# Shaping a nanobody against PduH

The starting design is a 114-residue nanobody modelled against the PduH protein of Streptococcus. All structures and binding verdicts here are predictions, untested by experiment.

Target: MTIQLSNKPKIIFYIPKDSETTVFDQVGFGIEEEGIPFEYIQAESVEDVVLTAHRASHESSLLVGIAANKHDIVLHYRNLPKEKYVYRIKQYDGVGNRELRLLGTNAARLVKGVPFNTSSIFDVTF

Starting nanobody: QVQLQESGGGLVQAGGSLRLSCAASGSNLLNGNFGWYRQAPGKQREFVAISLLDHESYAGSVKGRFTISRDNAKNTVYLQMNSLEPEDTAVYYCNVNHGGQEYWGQGTQVTVSA

Backbone model:
Amino acid sequence: MTIQLSNKPKIIFYIPKDSETTVFDQVGFGIEEEGIPFEYIQAESVEDVVLTAHRASHESSLLVGIAANKHDIVLHYRNLPKEKYVYRIKQYDGVGNRELRLLGTNAARLVKGVPFNTSSIFDVTF
Amino acid sequence: QVQLQESGGGLVQAGGSLRLSCAASGSNLLNGNFGWYRQAPGKQREFVAISLLDHESYAGSVKGRFTISRDNAKNTVYLQMNSLEPEDTAVYYCNVNHGGQEYWGQGTQVTVSA
């Protein structure tokens, strides 16, 4: 039997192939601490981080996608237009662990449909 | 099981107003993420407005004229449409997503005459 019947719901998180996943550990911890599974997908390049996050949200059965390039992390949602992301952290290498974890918390809260924990470092389009 | 029923469409003159309603039955999904979309004949369905509980976003063509809202007591979401233009003519659909489950209504026709 070769039919895959156990593809679990998860948030999809695109990262650059040459990035260490440990850079994103705090985001992952935030997601998992809210009880939502996620998966990294390493991509050859993440040229348009907003578009890549939106694509991730379409590939996620939980309708939530995250992408990072070398500078920024974007949280996106399937039912938004490509250009209208939920949150963006610009220059995440200068951002503390608390804020990185909070982005992950908010990705999971977006799945749950509950209020976000906001931060002044999150860039928005709304 | 969840069902969404839109209402409030109709014929209106340019410059007029309509309020669309989307009543949810089956379970309380208004804690979820919901939105309004529209489709004109021969065109692809397009985004109009979305509510992510704490955040609202609008298509550029409707921003400032349309307002999304909800009434939890009635398990209903609304789209208030002001300053209507003929280009707003379309079938309007509501959509809700809760925990990865997505639901669509059947749509309501809005026709804006010059």

Numbering runs sequentially along each chain, without an antibody scheme. The nanobody's CDR2 lies across the target's Y77, L80, F116 and F126, while its framework meets N79, P81 and K84. CDR1 and CDR3 hydrogen-bond to the target helix at L110 and V111. Every mutation is in the nanobody and is made on the current lead, initially this design.

## 1. H55→Q and G100→Y

In CDR2, H55 hydrogen-bonds to the target's Y87 and packs against Y87, F116 and F126; CDR3's G100 grazes S61 and L62. What happens when the ring moves from one loop to the other?

The pair is predicted to be tolerated, and the lead stays. Q55 keeps only F126 and the nanobody's D54 loses its contacts, but Y100 reaches the target's P9 and L62, perhaps compensating.

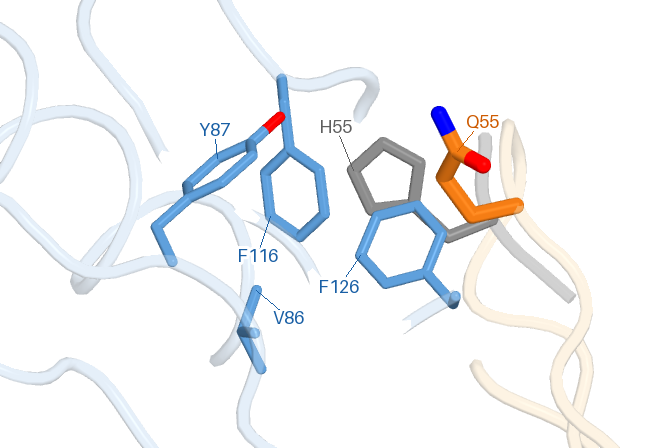
H55→Q beside Y87, F116 and F126, with the old side chain gray, the new one orange and target residues blue. Dashes in these pictures mark polar contacts in a single prediction; only those that persist from model to model count as bonds in the text.

## 2. I50→F and G100→A

CDR2's I50 rests on the target's Y77, N79 and L80. Is there room for phenylalanine, with a methyl added at the peripheral G100?

Predicted affinity falls, and no reliable pose emerges. The ring may fit poorly where a branched side chain sat.

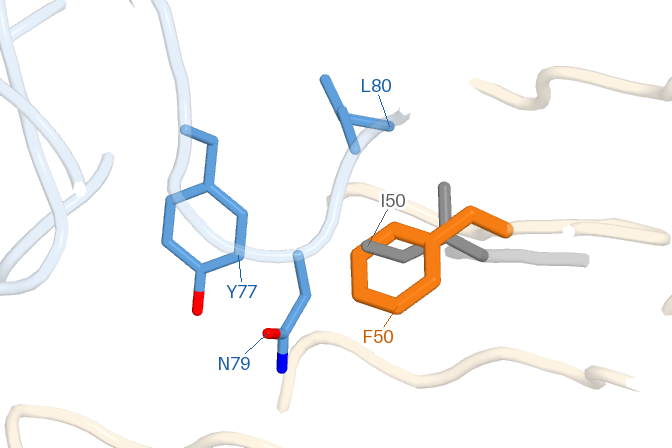
I50→F near the target's Y77, N79 and L80.

## 3. G32→D and N95→R

CDR1's G32 skims the target's G113, and CDR3's N95 hydrogen-bonds to N79. How do charges fare here?

They are predicted to be severely damaging, leaving the pose uncertain. Arginine may be too long for asparagine's close polar contact, though either mutation could be responsible.

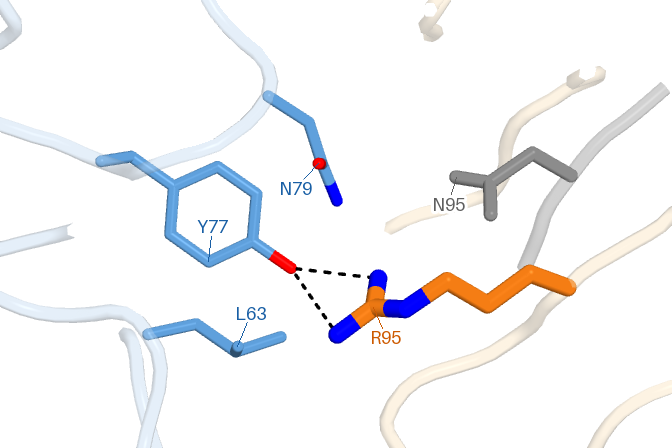
N95→R with the target's L63, Y77 and N79.

## 4. I50→P and E102→H

CDR3's E102 forms a salt bridge with the target's R78 and a hydrogen bond with N79. Can histidine stand in, while proline replaces I50 against Y77, N79 and L80?

Predicted affinity falls steeply, with no trustworthy pose. Proline lacks a backbone NH and could distort the start of CDR2.

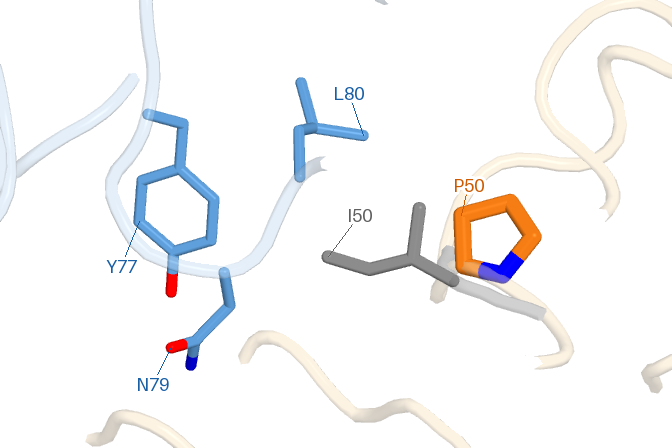
I50→P overlaid on the earlier pose, near the target's Y77, N79 and L80.

## 5. E56→D, Y58→F and G100→R

In CDR2, E56 brushes the target's F126 and Y58 bonds through its backbone to K84. What do two conservative swaps do, alongside arginine at G100 near S61 and L62?

The combination is predicted to be highly damaging. Without a dependable pose, the contacts cannot say why.

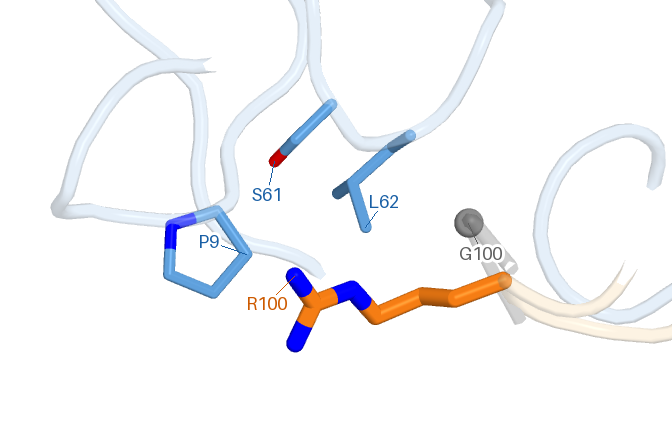
G100→R beside the target's P9, S61 and L62.

## 6. N31→H and G99→A

CDR1's N31 lightly meets the target's G113, while CDR3's G99 shares a backbone hydrogen bond with V111. Can both grow?

Predicted affinity holds level, so the lead stands. H31 only skims the target's K112 to V114, and A99 loses the bond, suggesting that it is dispensable here.

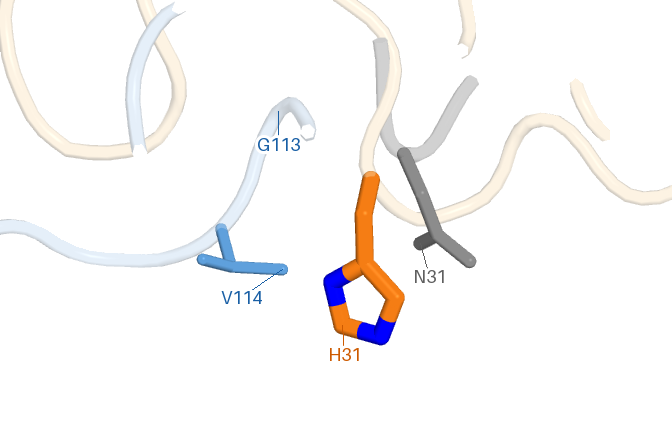
N31→H near the target's G113 and V114.

## 7. H55→N and G99→L

What if H55, against the target's Y87, F116 and F126, shrinks while G99, bonded to V111, becomes leucine?

Both together are predicted to be tolerated, without displacing the lead. N55 retains only F126, but L99 keeps the backbone bond and packs on K112, and the nanobody's L52 and S57 gain F126. New packing may offset the lost histidine contacts.

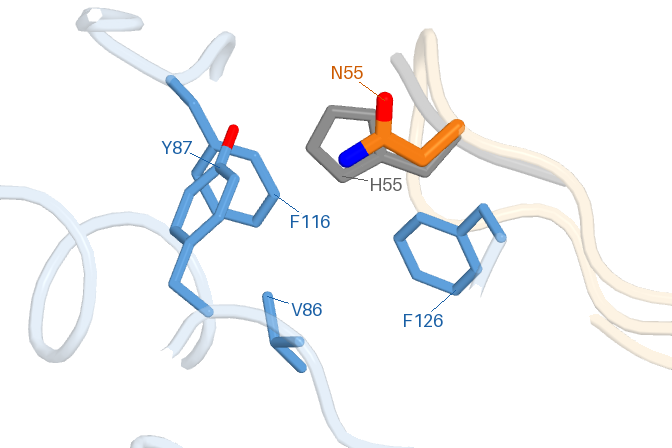
H55→N among the target's V86, Y87, F116 and F126.

## 8. D54→Y and Y58→L

CDR2's D54 packs against the target's P115 and bonds to the F116 backbone; Y58 bonds to K84. Do greasier replacements suit them?

Predicted affinity drops, and the pose is unresolved. Candidate 1 lost D54's contacts harmlessly, so added bulk or the missing Y58 ring seems a likelier cause.

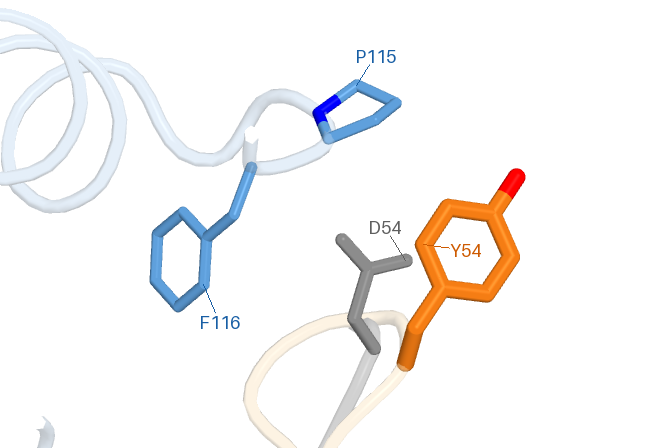
D54→Y beside the target's P115 and F116.

## 9. N31→P, I50→A and L52→E

CDR2's L52 packs on the target's Y77 and L110, near I50's patch, while N31 grazes G113. What follows from changing all three?

A large fall in predicted affinity follows, with no credible pose. Trimming I50 and placing an acid against nonpolar surface plausibly both cost packing.

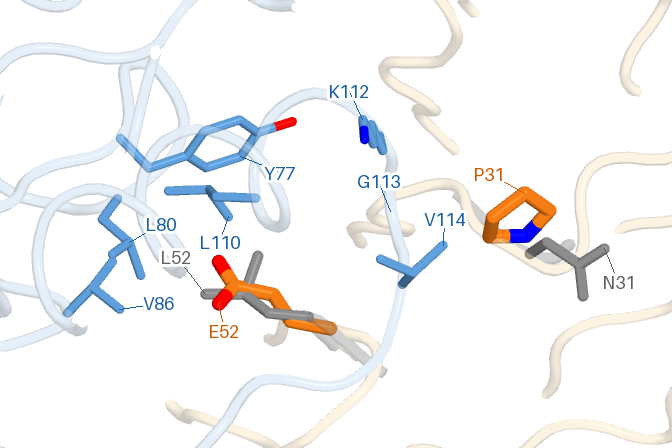
N31→P and L52→E overlaid on the earlier pose, near the target's Y77, L110 and G113.

## 10. N33→D and G100→A

CDR1's N33 hydrogen-bonds to the target's L110 backbone. Will its acidic twin serve, with alanine at G100 beside S61 and L62?

This candidate is predicted to be very damaging and yields no firm pose. Aspartate cannot donate a hydrogen bond, which would matter if the partner is a backbone carbonyl.

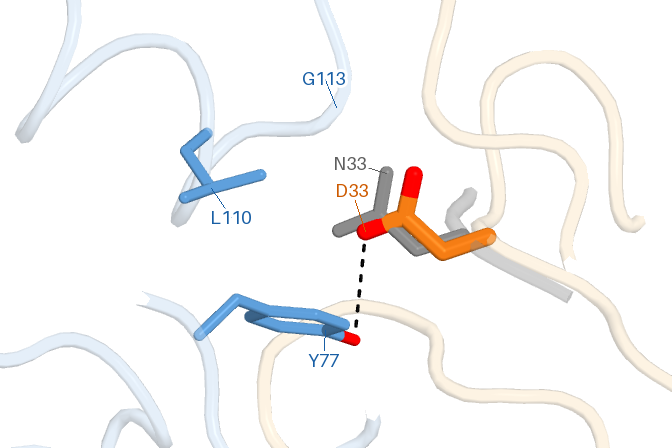
N33→D with the target's Y77, L110 and G113.

## 11. S57→F and N97→A

CDR2's S57 scarcely reaches the target's K84 and F126, whereas CDR3's N97 packs on L63 and Y77 and hydrogen-bonds to Y77. What comes of enlarging one and trimming the other?

Predicted affinity rises sharply, and this becomes the current lead. F57 packs against L80, K84 and F126, while A97 keeps only faint contact. The ring probably covers nonpolar surface that serine left open, although neither mutation is tried alone.

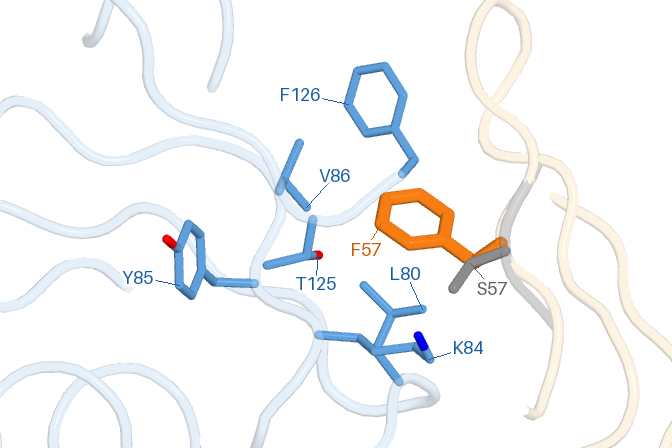
S57→F among the target's L80, K84, V86 and F126.

## 12. N33→D and Y58→E

N33 and Y58 hydrogen-bond to the target's L110 and K84. Does the current lead accept acids at both?

Predicted affinity falls a long way. E58 keeps its backbone bond, but D33 leaves L110 for Y77 and N79, and the nanobody's F47, I50 and L52 each lose a contact. Aspartate may be pulling the interface out of register.

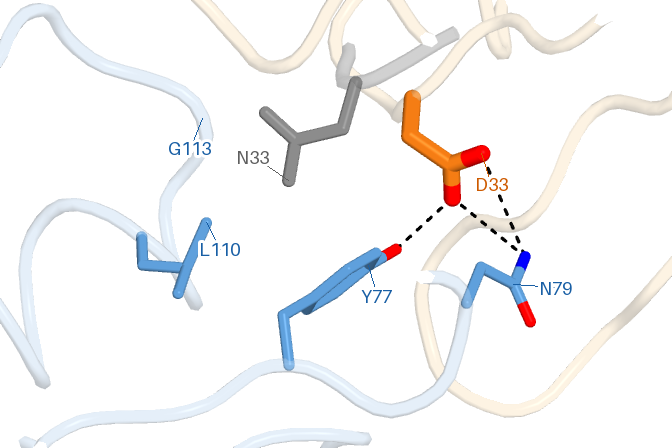
N33→D near the target's Y77, N79 and L110.

## 13. I50→F, F57→L and Y58→H

I50 and F57 share the target's L80, with F57 and Y58 both meeting K84. Can their rings be rearranged?

The result is predicted to be strongly damaging. F50 loses N79, L57 holds only F126, and H58 loses the K84 bond. Leucine seems too small to span the patch that phenylalanine covered.

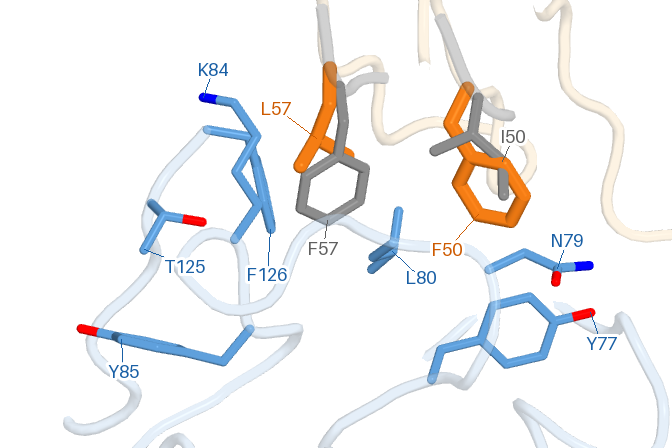
F57→L and I50→F with the target's Y77, L80, K84 and F126.

## 14. I50→V, Y58→R and E102→T

These residues hold the target's stretch from Y77 to K84. How do two shorter side chains and an arginine manage?

Predicted affinity declines. R58 keeps its backbone bond, but V50 touches only L80, T102 loses the R78 and N79 bonds, and the nanobody's N33 switches from L110 to Y77. The shorter side chains probably lack reach.

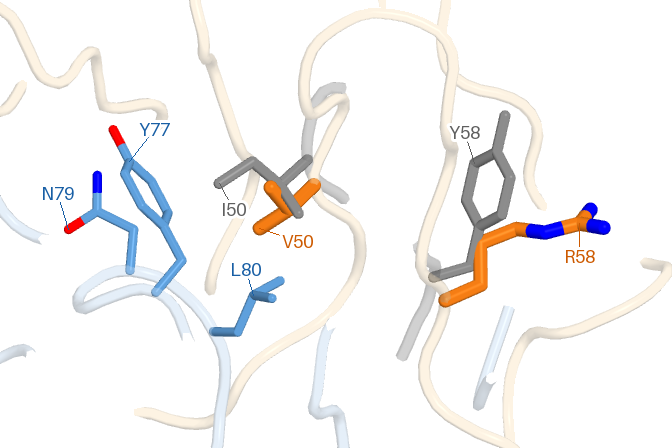
I50→V and Y58→R, with the target's Y77, N79 and L80.

## 15. N33→H, G100→A and E102→N

N33 bonds to the target's L110, G100 skirts S61 to L63, and E102 engages R78 and N79. What do these three replacements bring?

They are predicted to be advantageous and are carried forward. H33 keeps the L110 bond and adds packing on Y77 and L110, plausibly because it offers both a donor and a ring. N102 gives up the salt bridge but keeps N79 and gains L63. A100 remains marginal, making it a less likely culprit in candidates 2 and 10.

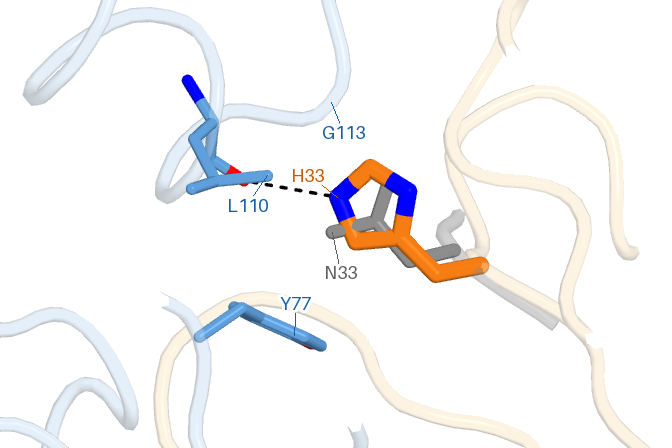
N33→H beside the target's Y77, L110 and G113.

## 16. F34→G and E56→L

CDR1's F34 has no stable target contact, and E56 only brushes the target's F126. Can such positions matter?

Predicted affinity rises, giving a new lead. Neither replacement gains a contact; the nanobody's F57 adds T125, while N31 loses G113 and I50 loses Y77. The contacts do not readily explain the gain.

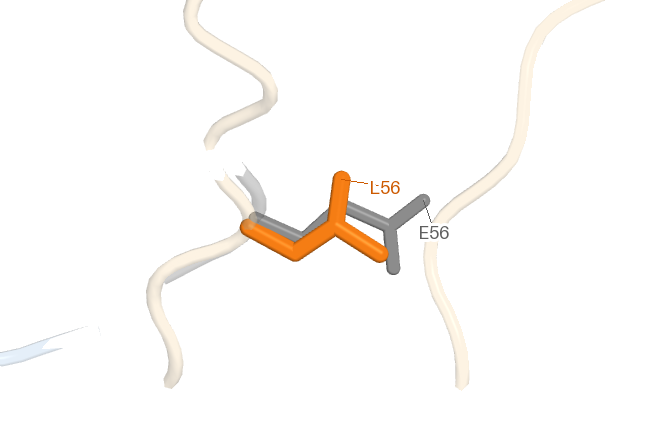
E56→L, with no target residue close enough to draw.

## The resulting design

Candidate 16 is the best overall, with a confidently modelled interface and predicted affinity far above the start. It carries N33→H, F34→G, E56→L, S57→F, N97→A, G100→A and E102→N.

Final nanobody: QVQLQESGGGLVQAGGSLRLSCAASGSNLLNGHGGWYRQAPGKQREFVAISLLDHLFYAGSVKGRFTISRDNAKNTVYLQMNSLEPEDTAVYYCNVAHGAQNYWGQGTQVTVSA

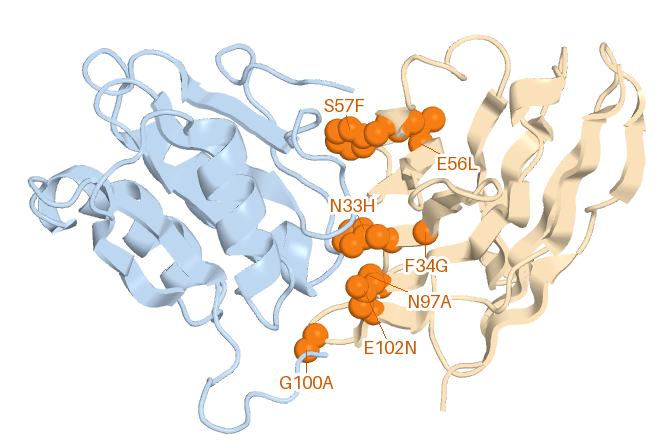
The final complex, target pale blue and nanobody pale orange, with mutated side chains as orange spheres.

## What PduH wants from a binder

The predictions favor nonpolar cover over the target's Y77, L80, L110 and F126: isoleucine at nanobody position 50, leucine at 52 and an aromatic ring at 57. They favor a ring that can donate a hydrogen bond at 33, facing the L110 backbone, and neutral amides at 95 and 102 for the target's N79. The R78 salt bridge appears optional, and nanobody positions 55 and 99 allow some variety.

The predictions argue against acids at 33 or 52, arginine at 95, and replacing I50 or Y58. Every candidate changing either of those last two fares worse, even when position 58 keeps its backbone bond. Since mutations always come in groups, each single-position preference remains an inference.